# Side-chain replacements in a minibinder against YbeY

The target was endoribonuclease YbeY from a Tissierellia bacterium.

Target sequence: MDILIDSDRKIDALHLSLVCDAVRSVLEIEGLTGEGEVSILFVDDEEIQRLNDEYRGINEVTDVLSFPQFETIEDIRSQVYSVLGDVVINLDRCKEQASLFGHSLQREIAYLTIHSMYHLLGYDHMDPVEKTQMRQKEEKAFALIKGAE

Starting binder: MAKRRKPTEEEVEEAERRLEEAVDRAVEEGDIRELVELYRALRRKYRPGYIPFPELSKEQEKKLQ

Modelled complex:
Amino acid sequence: MDILIDSDRKIDALHLSLVCDAVRSVLEIEGLTGEGEVSILFVDDEEIQRLNDEYRGINEVTDVLSFPQFETIEDIRSQVYSVLGDVVINLDRCKEQASLFGHSLQREIAYLTIHSMYHLLGYDHMDPVEKTQMRQKEEKAFALIKGAE
Amino acid sequence: MAKRRKPTEEEVEEAERRLEEAVDRAVEEGDIRELVELYRALRRKYRPGYIPFPELSKEQEKKLQ
Repeated sequence: MDILIDSDRKIDALHLSLVCDAVRSVLEIEGLTGEGEVSILFVDDEEIQRLNDEYRGINEVTDVLSFPQFETIEDIRSQVYSVLGDVVINLDRCKEQASLFGHSLQREIAYLTIHSMYHLLGYDHMDPVEKTQMRQKEEKAFALIKGAE
Repeated sequence: MAKRRKPTEEEVEEAERRLEEAVDRAVEEGDIRELVELYRALRRKYRPGYIPFPELSKEQEKKLQ
């Protein structure tokens, strides 16, 4: 699985490595071992607000936008080369959350990357049971990442 | 993302044609690399969500395995 990362703003090598580890942790937990790619793009508050308006008709800042290319995880497993899709991640949200909760920026980047990946995989449910299951998966994925404290 | 723009309808149709032709060559040659590189070039040019990666039929997938 190839991880294609781009950012509108500079992102240092430590954070790039952490993003890769976060994505790989989700793929491992979900058993997605085939060949393919996923695209991760980091933007700021202003850009994600514009994109949210363009794609969703909602002129508000959000933490992530997801563009999946499949309906179910089972569809991914049947392909020779799986393009999972694109996620757009709000880097300003990572910085805001780190400051607000007294967490490292590394922790917030890893967490929002994991969170974004689960949205991409179709775990974007509002049902309380499904939200709890998603959060448990996120915690498992986060536990696999070294250096994200 | 600031460098990527929304494609026109004509640009989407052309991209889809190129991708379908690349699928045909990939199946004929047993090699998906040209298709993947074409898709990556289109992704760098256009915003996500407008040009999907082509869905391969079960027959096409079988020939590439």

All structures were computed, and the effect of each sequence change was inferred from those predictions, not measured.

## The binder's N-terminus and helix 2

Applied to the starting design, the first baseline, K6Y strongly disfavored predicted binding. K6, in the binder's N-terminal loop, had only grazed target E54, and the mutant could not be placed reliably. So faint a contact hardly explained the loss, though a bulky ring may have suited this spot less than a flexible, positive chain.

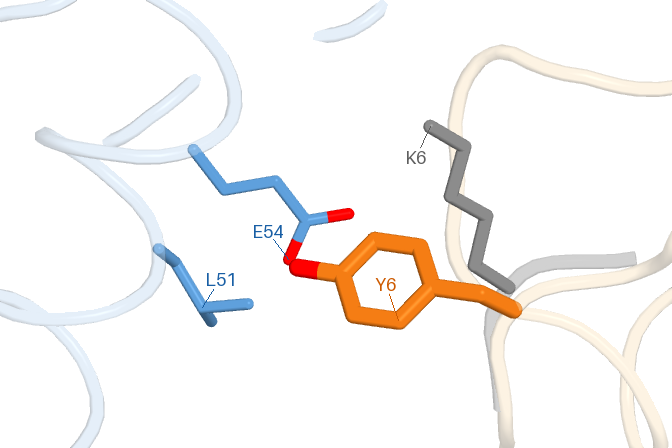
Binder K6Y near target L51 and E54, with the old side chain gray, the new one orange and target residues blue. Throughout, dashed lines are the polar contacts of just the one model drawn; some don't hold up in repeat predictions, and the text doesn't count them.

M1R+R43E+Y50M greatly weakened modelled binding. Binder R1 formed a salt bridge with target D6 but gave up methionine's hydrophobic seat on L41, V43 and L51 and its backbone hydrogen bond to D8. In helix 2, E43 put a negative charge beside target E37 and D86, formerly the arginine's salt-bridge partners. Binder M50 still touched target Y55 but lost the hydrogen bond to E54. Any of these could have contributed.

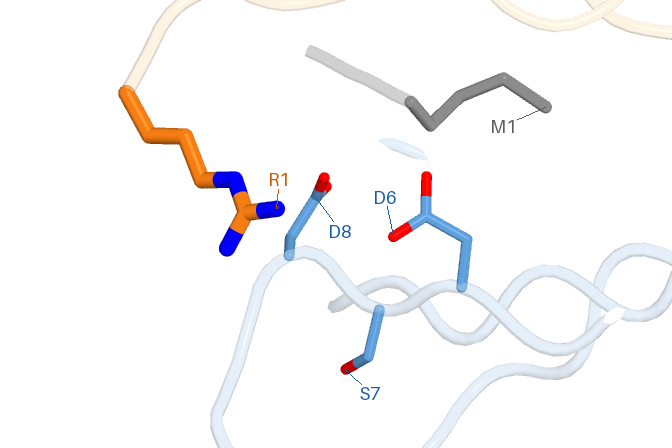
Binder M1R beside target D6, S7 and D8.

With M1Q+Y39M+R40I in the binder, predicted affinity fell steeply and the docking became uncertain. Besides altering M1, this removed binder Y39, which had hydrogen-bonded to target Q69 and leaned on V83. It also removed R40, which had paired with target D2 and E37 and hydrogen-bonded to Y81, roles isoleucine could not fill.

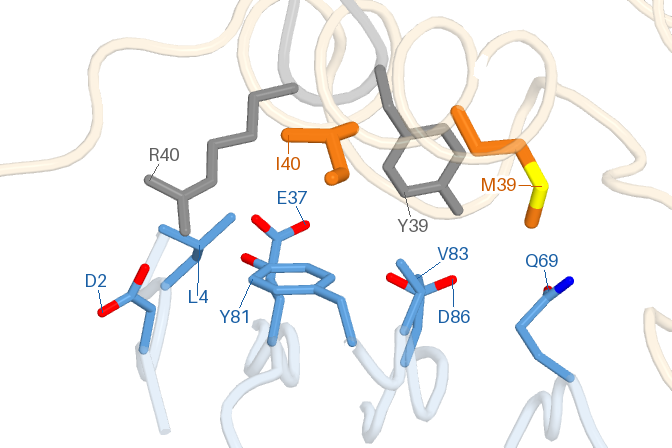
Binder R40I and Y39M among target D2, E37, Q69, Y81 and V83.

## Around the target's Y81 loop

I32L seemed to help binding in the model and became the baseline. Both side chains rested against target Y81 from the binder's helix 2, and binder Y39 now also touched target E37. Leucine branches farther from the backbone and generally suits helices better, so it may have settled more comfortably against the ring.

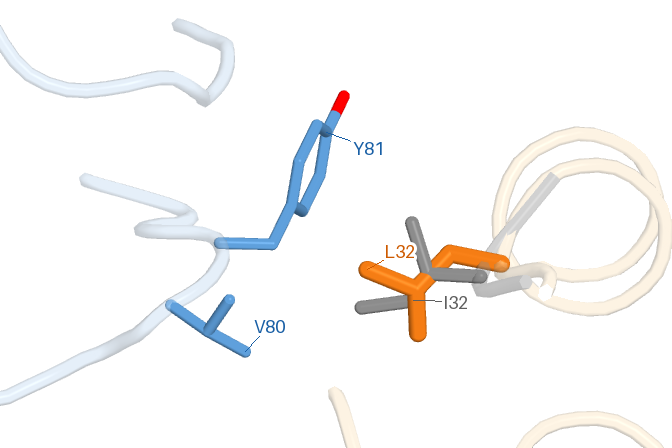
Binder I32L next to target V80 and Y81.

The complex bearing R47Y+F53W+L56F was predicted to be about as tight as the baseline. All three sat in the binder's long loop after helix 2. Y47 stayed against target L51, shedding both a salt bridge to E54 and an unfavorable approach to R50. W53 kept phenylalanine's contacts with target Y81 and V83 and its backbone hydrogen bond to Q69, while F56 found no lasting partner. Elsewhere, binder K6 gained a salt bridge to target E54 and binder R43 lost one to E37. Gains and losses may have cancelled, and the baseline stayed.

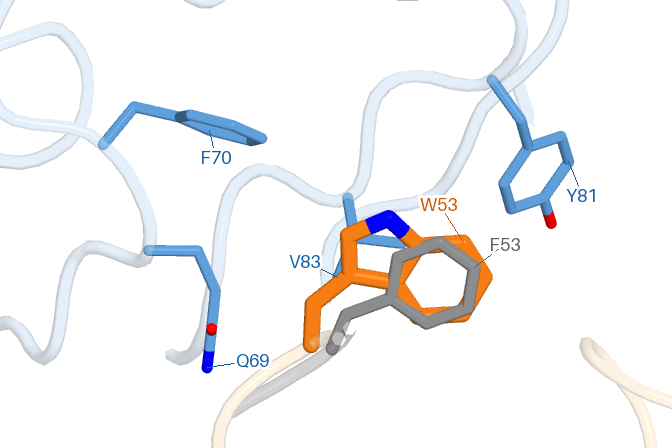
Binder F53W with target Q69, F70, Y81 and V83.

F53L strongly disfavored computed binding, leaving no dependable docked arrangement. Leucine was still hydrophobic, but it probably lacked the broad, flat surface that binder F53 had laid against target Y81 and V83, and which tryptophan had preserved.

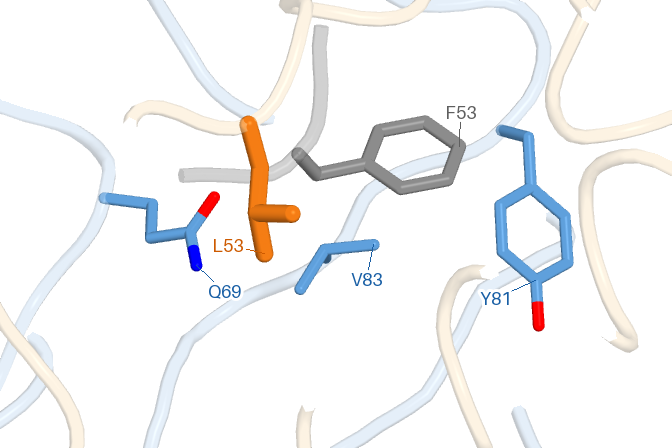
Binder F53L near target Q69, Y81 and V83.

L56Y sharply weakened predicted binding, and the model could not settle on a complex. Binder L56 had only brushed target Q79, so the contacts offered little explanation. Phenylalanine had been tolerated here, albeit with other replacements, which argued against blaming ring size alone.

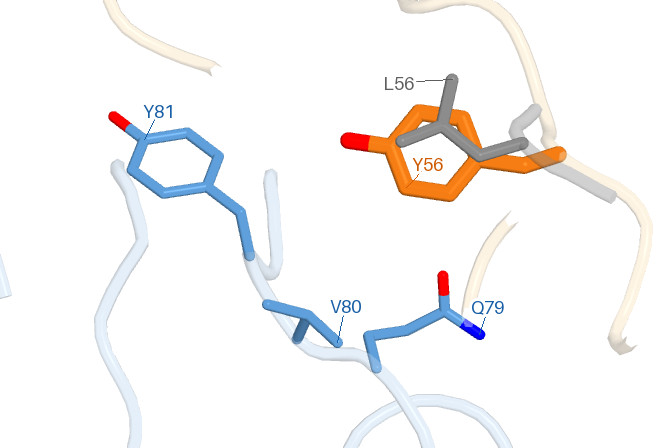
Binder L56Y beside target Q79, V80 and Y81.

When E61K went into the binder's helix 3, expected affinity held and the baseline was unchanged. Glutamate had hydrogen-bonded to target Q79, whereas lysine bonded to the backbone of S78, and both lay against V80. The sign of the charge apparently mattered little here, perhaps because either chain could cover V80 and find a polar partner.

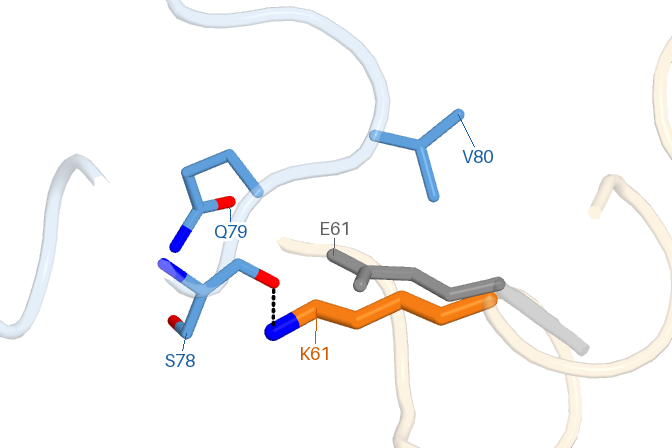
Binder E61K with target S78, Q79 and V80.

L32V appeared to hurt modelled binding badly, with no trustworthy placement on the target. Valine is a carbon shorter than leucine or isoleucine, and it may not have reached target Y81 well enough from the binder's helix.

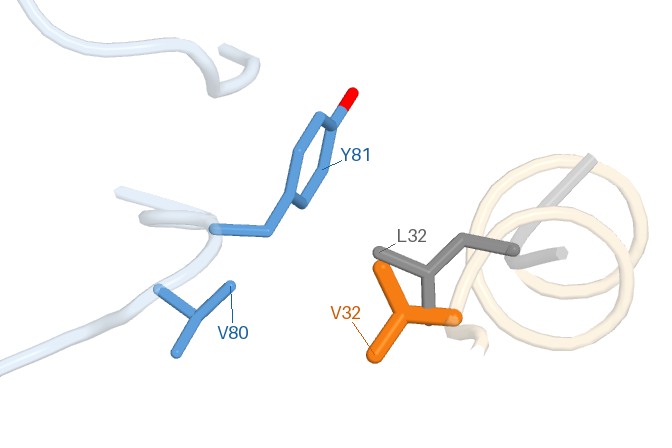
Binder L32V near target V80 and Y81.

## The target's E54 helix and D86 strand

The complex with E16K+R43N+R47H was likely tighter, according to the prediction, and all three replacements were carried forward. Binder position 16, in helix 1, had no persistent target contact before or after. N43 traded arginine's salt bridges to target E37 and D86 for a hydrogen bond to D86. H47 lay against target L51 and E54, hydrogen-bonding to E54 without arginine's like-charge approach to R50.

Binder I51 also gained a backbone hydrogen bond to target Q69, and binder K6 came to rest on E54. Shorter polar side chains may have let the loop sit closer, but this mutant could not apportion the credit.

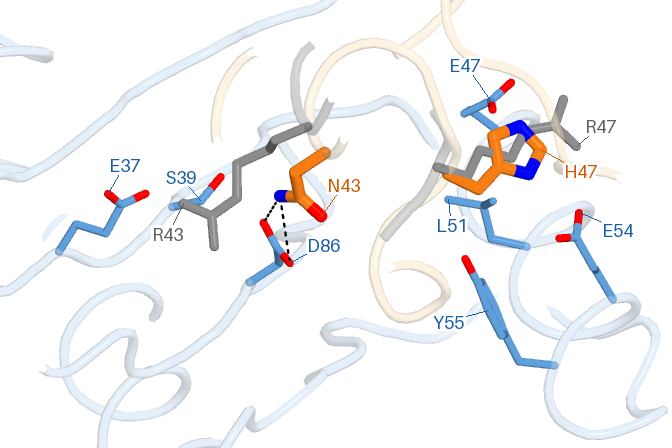
Binder R47H and R43N among target E37, S39, L51, E54, Y55 and D86.

Applied to this new baseline, L32I+P48L+I51V heavily disfavored predicted binding. Binder I32 still met target Y81, but undid an earlier gain. L48 kept proline's contacts with target F67 and D86 while losing L41 and the backbone hydrogen bond to Y55, and V51 no longer bonded to target Q69. Binder M1 also left target D8, V43 and L51. New backbone bonds from binder R4, K6 and Y46 suggested a rearranged interface, possibly because the loop had lost proline's rigidity.

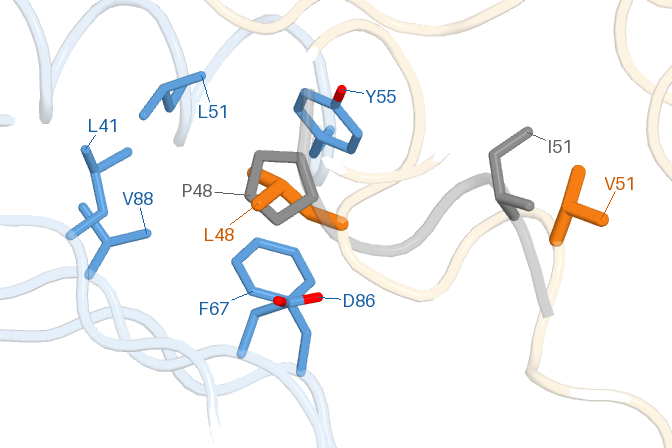
Binder P48L and I51V with target L41, L51, Y55, F67, D86 and V88.

K6T weakened computed binding. Threonine made a hydrogen bond to target E54, where lysine had simply rested, but binder M1 lost its hold on target D8, V43 and L51. The new bond may have come at the price of shifting the N-terminus.

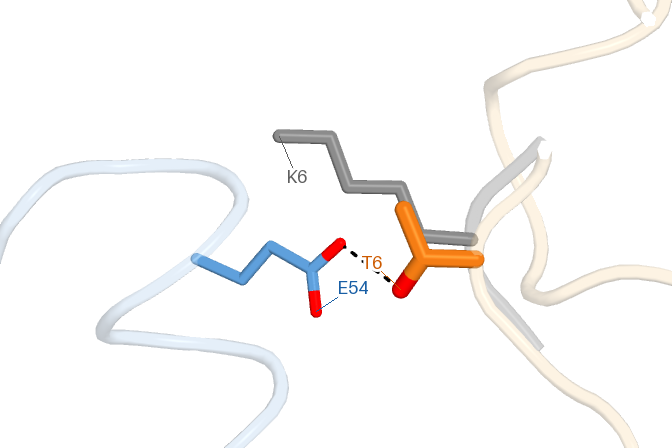
Binder K6T beside target E54.

## Helix 2 and the loop that follows

With L32R+Y39F+R40Y installed, predicted affinity dropped greatly and no reliable complex emerged. Binder R32 brought charge to a hydrophobic contact with target Y81, F39 lacked the hydroxyl suited to bonding with target Q69, and Y40 could not form salt bridges with target D2 and E37. Their separate costs remained unknown.

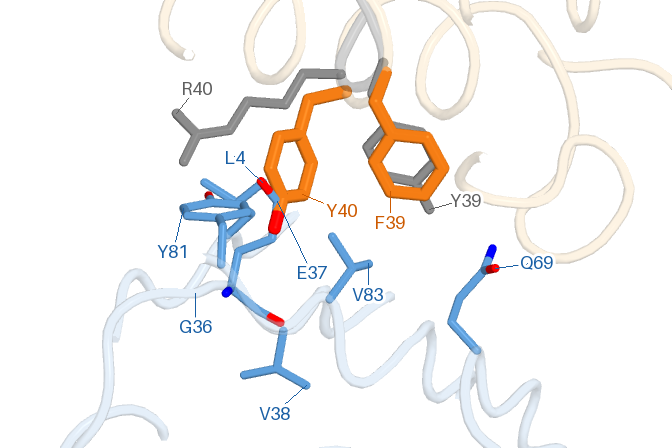
Binder R40Y and Y39F near target L4, E37, Q69, Y81 and V83.

V36I+Y50F+L56E looked very damaging to modelled binding, and the binder's position was unresolved. Binder I36 added bulk against target Y81, and F50 removed the hydroxyl that had presumably bonded to target E54. E56 introduced charge where leucine had skimmed target V80. None could be singled out.

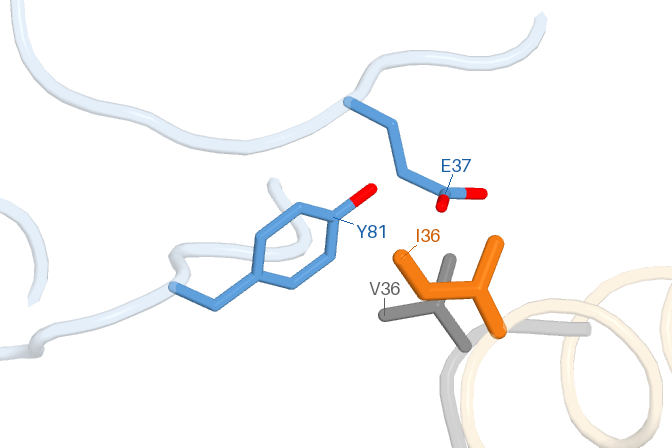
Binder V36I near target E37 and Y81.

The V36E complex was predicted to be far looser than the baseline. Binder E36 still touched target Y81, but M1 again came away from target D8, V43 and L51. A carboxylate may have been unwelcome against the ring and near target E37, although the contacts did not explain the distant change at M1.

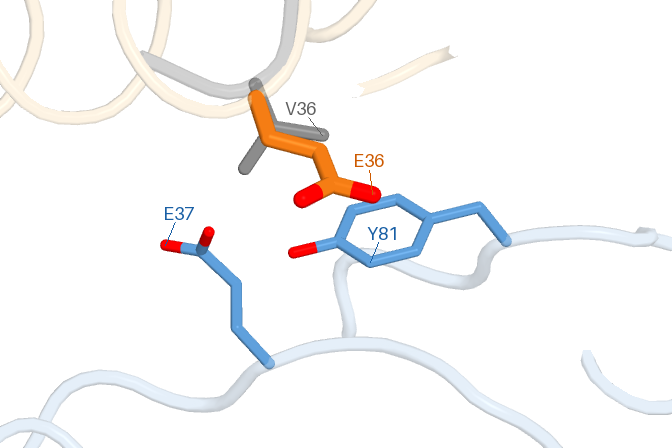
Binder V36E with target E37 and Y81.

H47R strongly disfavored predicted binding, and the mutant had no well-defined docking. It restored the binder's original arginine, giving up histidine's fit against target L51 and E54 and perhaps reviving the repulsion from target R50. Earlier baselines had accommodated R47, so the preference for histidine probably depended on the accompanying replacements, most plausibly N43.

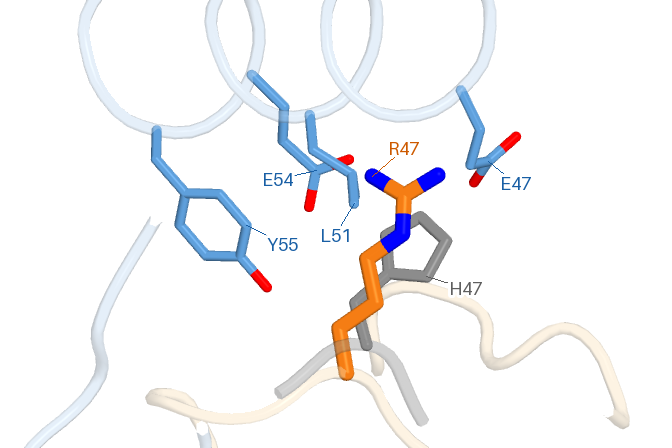
Binder H47R near target E47, L51, E54 and Y55.

F53T greatly weakened expected binding, with no convincing bound arrangement. Small, polar threonine could hardly cover target Y81 and V83 as binder F53 had. Together with the leucine mutant, this pointed to a need for a large aromatic side chain.

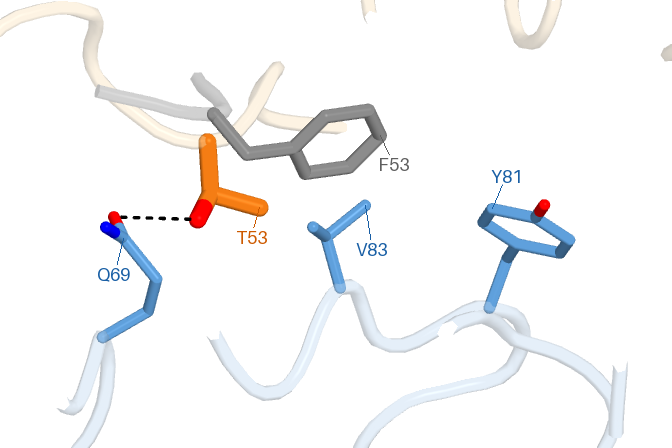
Binder F53T beside target Q69, Y81 and V83.

When P48L+Y50E+E61R went into the binder, computed affinity fell a long way. L48 touched target L51, Y55, F67 and V88 but lost proline's contacts with L41 and D86 and its backbone bond to Y55. E50 stayed on target Y55 without the hydrogen bond to E54, a fellow acid. R61 behaved like the tolerated lysine, reaching target S78 and V80, which made the loop replacements the likelier causes. Binder K3 also approached the like-charged target R50, and M1 again lost its hold.

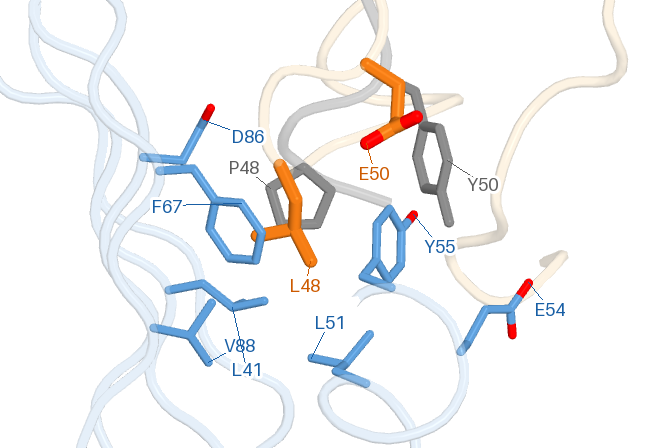
Binder P48L and Y50E among target L41, L51, E54, Y55, F67, D86 and V88.

## What this target wants from a binder

The best design carried E16K+I32L+R43N+R47H. It was predicted to bind far better than the starting design, with a confidently modelled interface.

Final binder: MAKRRKPTEEEVEEAKRRLEEAVDRAVEEGDLRELVELYRALNRKYHPGYIPFPELSKEQEKKLQ

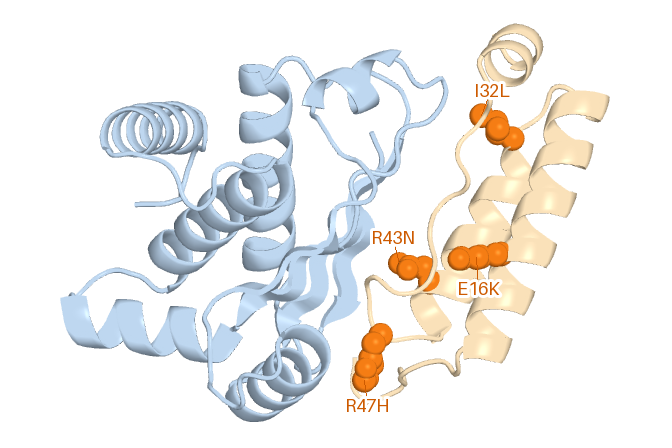
The final complex, with the target pale blue, the binder pale orange and the side chains that differ from the start as orange spheres.

The predictions favored hydrophobic cover for target Y81 and V83. That meant leucine at binder position 32, valine at 36 and a large aromatic at 53, where phenylalanine was retained and tryptophan was tolerated in combination. Shortening 32 to valine, shrinking 53 or making 36 acidic was strongly disfavored.

At the target's acidic strands, the favored design used binder R40 to pair with D2 and E37, and neutral N43 to hydrogen-bond to D86. Binder Y39 and the backbones of I51 and F53 bonded to target Q69. Along the target's E54 helix, binder H47 and Y50 supplied hydrogen bonds, while P48 bonded to the helix's Y55 through its backbone and nestled against L41, F67 and D86. Of these side chains, only H47 and F53 were tested alone, so the case for the others was less direct.

The predictions also favored keeping lysine at binder position 6 and keeping M1 seated on target V43 and L51, a contact that vanished in several poorer mutants. Binder position 61 accepted either glutamate or lysine against target V80. The likely things to avoid were acids facing target E37, D86 or E54, arginine at 47 alongside N43, and tyrosine at 6 or 56, where even a marginal contact did not make a position safe to change.